# Mutations in a minibinder against MraZ

The target is the transcriptional regulator MraZ from Acidobacteriota.

Target sequence: MNGATGFFRGSFQASIDDKGRLKLPARLREQLAQWYGNQVFITSFDPSELRVYPLPVWEEFERRFLSQPSLNPLVQRLMEHANYGQEEEVDSQGRVLIPALLREAVGINGEVVVSGRGKFFGVVARERARAELARAFTPEELQQLSALEQ

Starting binder sequence: SEEERERLQRELREIIAQLEEAMAEFDPDNPLVIETREAVKVAKENIENLDAEILEIITALLRGLLRELRAMQ

All structures and effects on binding described here are computed by a model, not measured.

## Trial 1: I57V

What happens when I57, in the binder's third helix, is shortened to valine?

Prediction: The modelled interaction gets stronger, and I57V is carried forward. Both side chains rest against target F45 and F61, so the contacts do not explain the gain. Valine may fit more comfortably beside these rings.

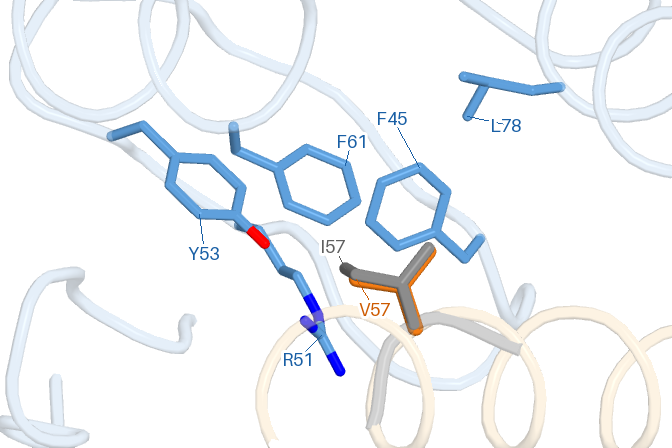
I57V, with the old side chain gray, the new one orange, and target F45, R51, Y53, F61 and L78 blue. Throughout, dashed lines are the polar contacts of just the one model drawn; some don't hold up in repeat predictions, and the text doesn't count them.

## Trial 2: D51Q/I58V

How does D51Q/I58V compare with the best design so far?

Prediction: The pair is a predicted loss and is dropped. In the binder's loop, glutamine gives up the salt bridge from D51 to target R64. Valine at 58 keeps target F65 and L74 but no longer reaches L71. Either change could be responsible.

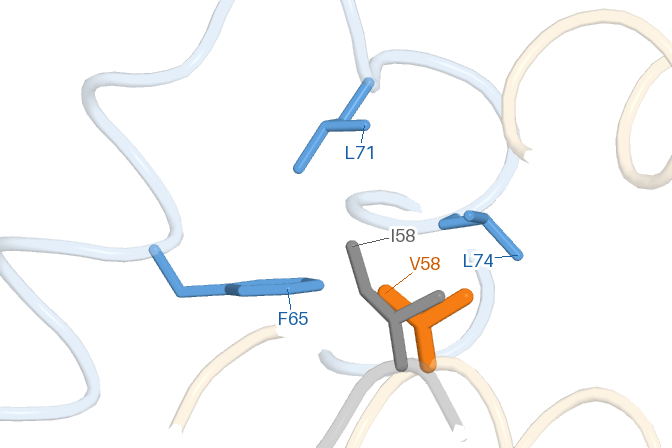
I58V beside target F65, L71 and L74.

## Trial 3: E53K

What does reversing a charge in the third helix with E53K do?

Prediction: The binder is far less likely to bind, by the model, so E53 stays. This glutamate forms salt bridges with target R64 and K119, which would probably repel lysine. The model cannot place the lysine reliably.

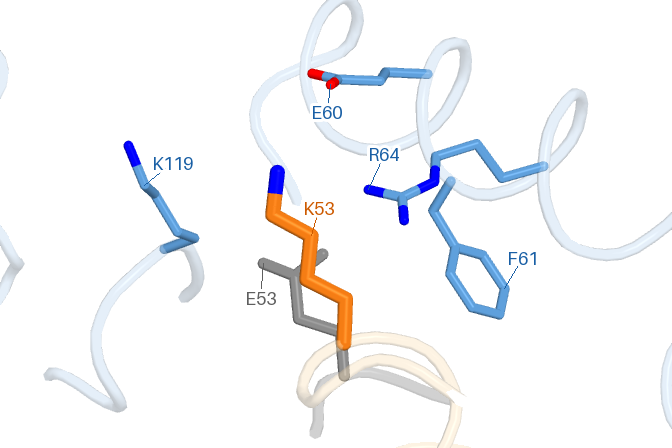
E53K with target E60, F61, R64 and K119.

## Trial 4: L50A

How does the binder respond to L50A in its loop?

Prediction: The modelled interface deteriorates, and leucine is retained. Alanine loses leucine's contact with target L71, while binder I58 separates from target F65 and L71. New contacts from binder I54, V57 and L61 apparently do not compensate.

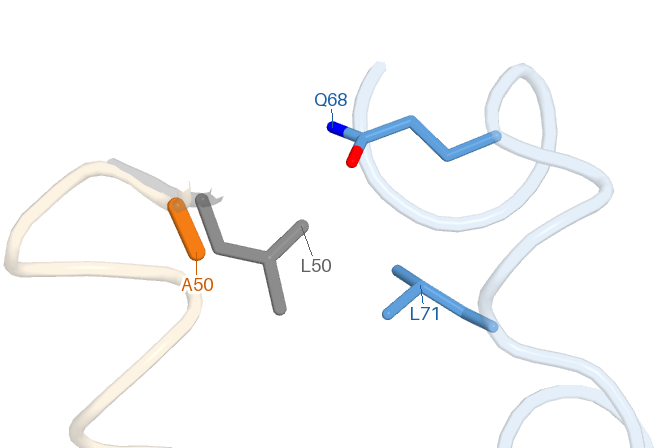
L50A near target Q68 and L71.

## Trial 5: E56Q/L65E

What follows when E56Q/L65E removes one acid from the third helix and adds another?

Prediction: The combination is computed to be unfavorable and is not kept. Position 56 loses its salt bridge to target R51. Binder E65 forms one with target R77, but binder E68 loses its own, so the new acid may merely replace an existing partner.

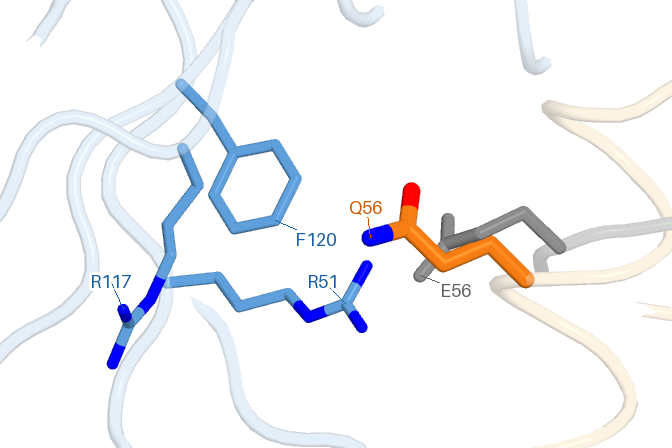
E56Q with target R51, R117 and F120.

## Trial 6: D51I/L62F

What is the effect of D51I/L62F, in the loop and third helix?

Prediction: The modelled interaction gets weaker, and neither mutation is kept. Isoleucine cannot form aspartate's salt bridge with target R64. Phenylalanine at 62 meets target L74, which leucine only grazes, but binder E38 and I58 lose touch with target P73 and L71, respectively.

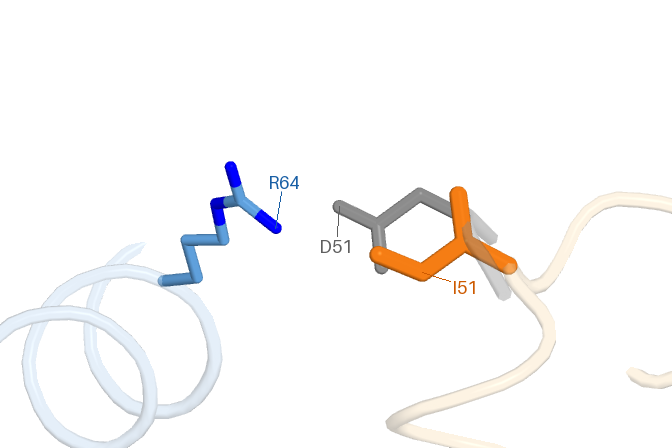
D51I beside target R64.

## Trial 7: V42F/V57T

How does replacing two valines through V42F/V57T turn out?

Prediction: It gives a predicted loss, so both valines remain. In the second helix, F42 trades target L71 and P73 for N72, and binder N46 loses its contacts with target S70 and L71. T57 adds target F65 to valine's partners but puts a hydroxyl among aromatic rings, another possible cost.

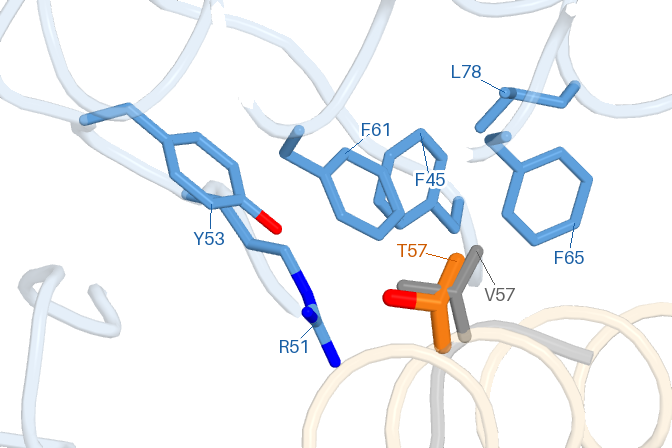
V57T among target F45, Y53, F61, F65 and L78.

## Trial 8: L50Q/V57L

Does L50Q/V57L help or hurt?

Prediction: By the model, this variant is less likely to bind, and it is set aside. Binder Q50 exchanges nonpolar contact with target L71 for a hydrogen bond to target Q68. Leucine at 57 keeps target F45 but leaves F61 for F65 and L78. The two effects cannot be separated.

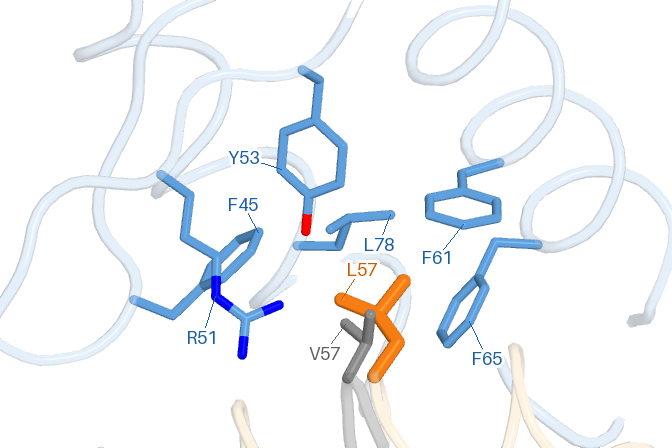
V57L among target F45, Y53, F61, F65 and L78.

## Trial 9: D51W/E56Y

What if two binder acids become aromatic, as in D51W/E56Y?

Prediction: The predicted loss is large, and both acids stay. Neither new side chain can be positioned with confidence. Removing the charges that pair with target R64 and R51 is a plausible cause, though added bulk may also matter.

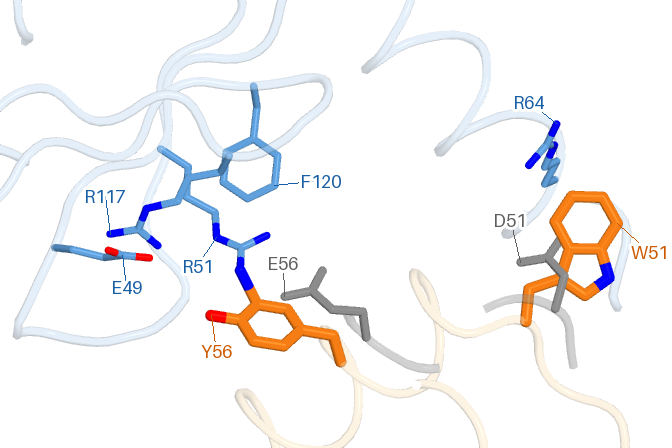
D51W/E56Y with target E49, R51, R64, R117 and F120.

## Trial 10: A60Y

How does enlarging a third-helix side chain with A60Y fare?

Prediction: The mutation is computed to be unfavorable, so alanine remains. Tyrosine preserves alanine's contact with target F45 and adds target D46. The contacts alone do not explain the result, but the ring may be too bulky here.

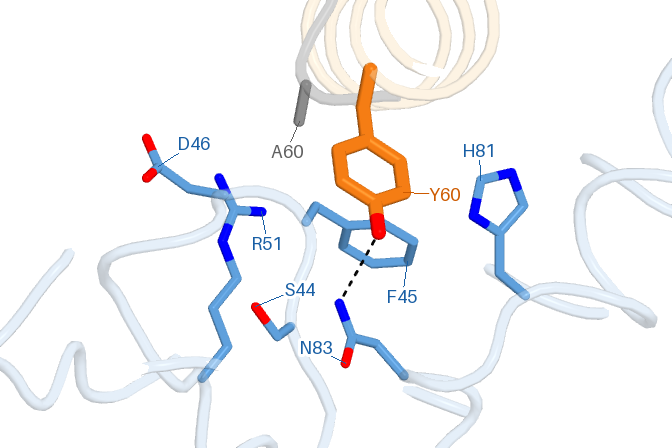
A60Y near target F45, D46, R51 and H81.

## Trial 11: A39M/I54F

What comes of A39M/I54F, which adds bulk to the second and third helices?

Prediction: The modelled interface improves, and both mutations join I57V. Methionine reaches target P73, L74 and R77, where alanine only brushes L74. Phenylalanine keeps target F65 and Q68 and adds F61, R64 and L71. This broader packing probably outweighs losses elsewhere, including binder E35's salt bridge to target R77, though neither mutation can take sole credit.

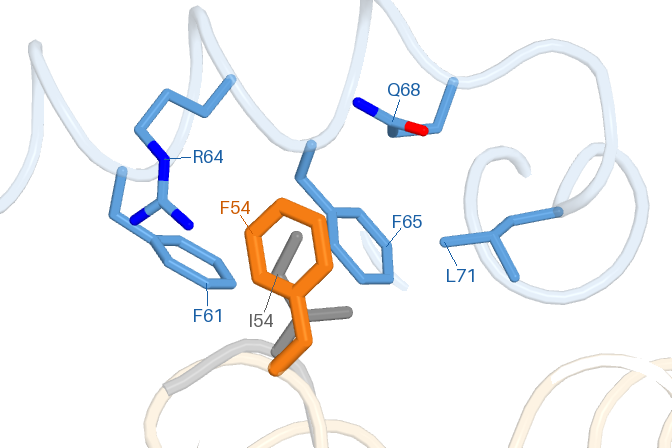
I54F with target F61, R64, F65, Q68 and L71.

## Trial 12: N46D/F54Y

Where does N46D/F54Y stand against the best design so far?

Prediction: The modelled interaction gets much weaker, and the pair is discarded. Tyrosine forms a hydrogen bond to the backbone of target R64 but loses target L71. Position 46, in the second helix, still touches that leucine but now carries a charge. Either polar addition may be costly beside this nonpolar patch.

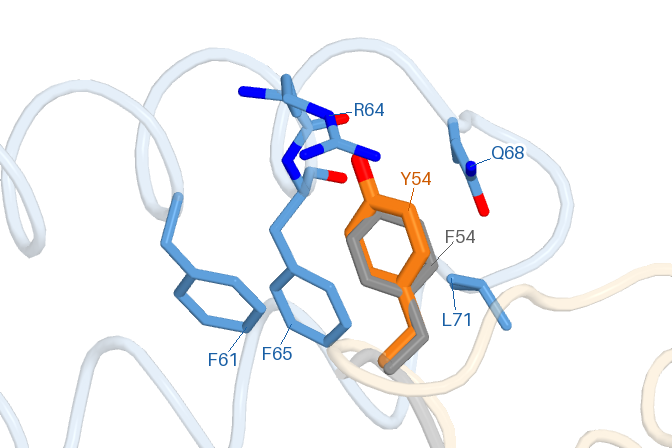
F54Y with target F61, R64, F65, Q68 and L71.

## Trial 13: D51Y/L61Y

What do the two tyrosines of D51Y/L61Y bring?

Prediction: They bring a large predicted loss and are not adopted. The loop's salt bridge to target R64 disappears, and position 61 exchanges target F45 for L74. Binder F54 and I58 also lose target L71 and F65, respectively, suggesting that the surrounding packing is disturbed.

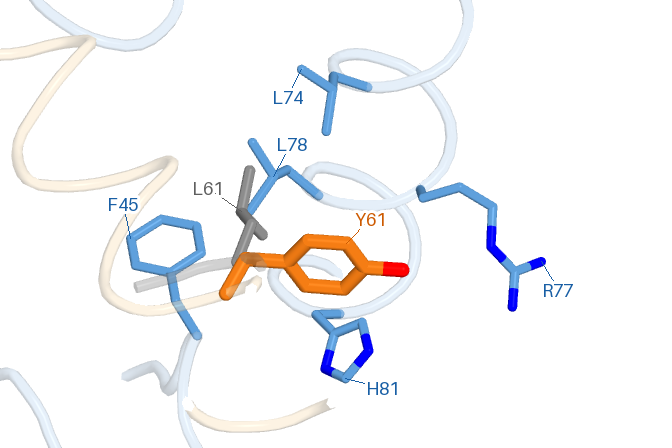
L61Y among target F45, L74, R77, L78 and H81.

## Trial 14: I15V/E56D

What results from shortening two side chains with I15V/E56D?

Prediction: The result is a predicted gain, and both are carried forward. Aspartate keeps the salt bridge to target R51 while giving up contact with target F120, and the shorter acid may suit that pairing. Position 15, in the first helix, makes no lasting target contact before or after, but could contribute indirectly.

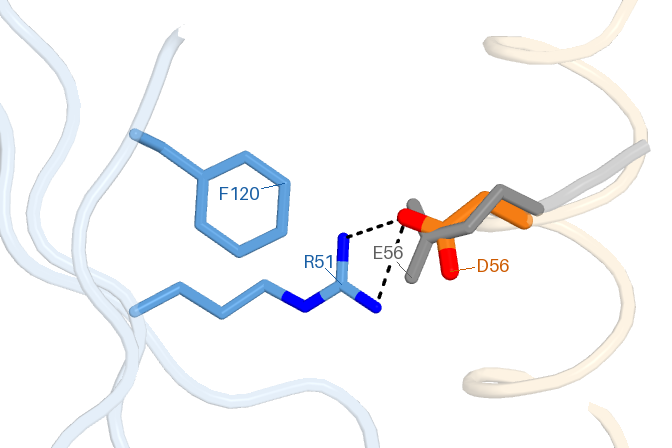
E56D beside target R51 and F120.

## Trial 15: F54V

How does F54V affect the best design so far?

Prediction: The modelled interface deteriorates, so F54 stays. Valine touches only target F65, losing F61, R64, Q68 and L71. This single mutation supports a role for the ring's broad reach.

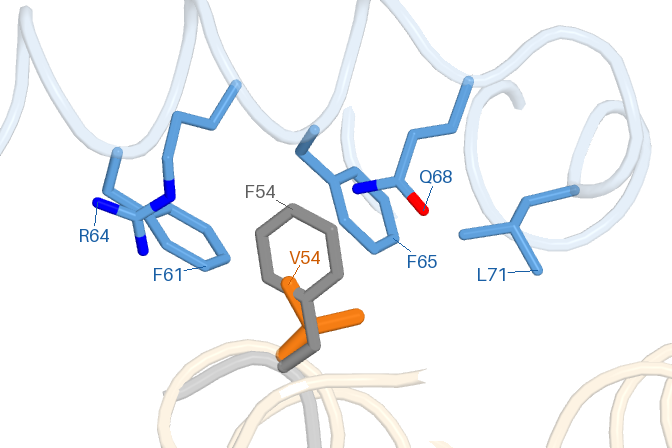
F54V with target F61, R64, F65, Q68 and L71.

## Trial 16: L62F/L65I

What happens when L62F/L65I replaces two leucines in the third helix?

Prediction: Modelled binding is about the same, and the leucines are retained. Binder F62 makes fuller contact with target L74, I65 lies against target R77 as leucine does, and binder A60 loses target F45. The changes may be individually neutral or may cancel.

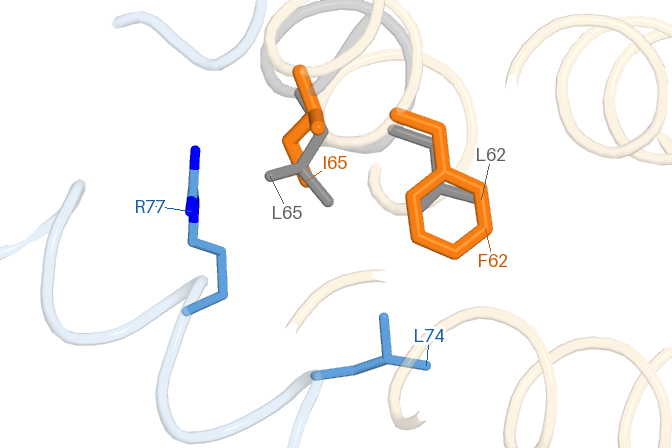
L62F/L65I beside target L74 and R77.

## The design with I15V/A39M/I54F/E56D/I57V

The best design overall comes from trial 14. By the model, it is far more likely to bind than the starting design, and its interface is predicted with confidence.

Final binder sequence: SEEERERLQRELREVIAQLEEAMAEFDPDNPLVIETREMVKVAKENIENLDAEFLDVITALLRGLLRELRAMQ

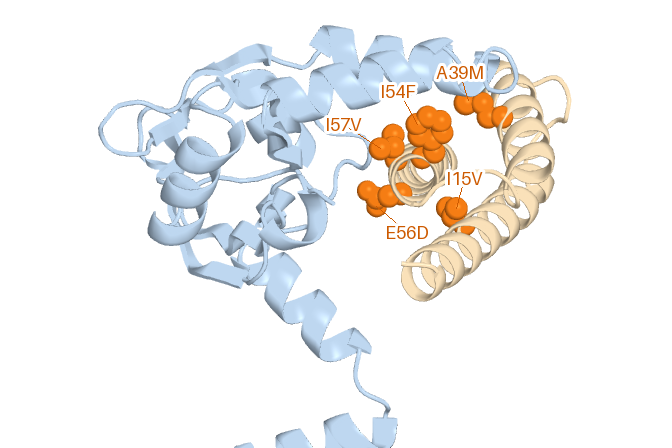
The whole final complex, with the target pale blue, the binder pale orange, and side chains that differ from the start as orange spheres.

## What this target wants from a binder

The predictions favor a fitted nonpolar center against target F45, F61, F65, L71, L74 and L78. The binder's third helix supplies it with phenylalanine at 54, compact valine at 57, aliphatic I58 and L61, and small alanine at 60. Binder M39, V42 and L50 extend the packing over target L71, P73 and L74.

Around this center, the model favors acids: binder D51 facing target R64, E53 facing R64 and K119, and D56 facing R51.

The changes to avoid, as predicted from single mutations, are a positive charge at 53, alanine at 50, valine at 54 and tyrosine at 60. Paired mutations argue less directly against removing the acids at 51 and 56, placing rings at 42 or 61, and adding polarity at 46, 54 or 57.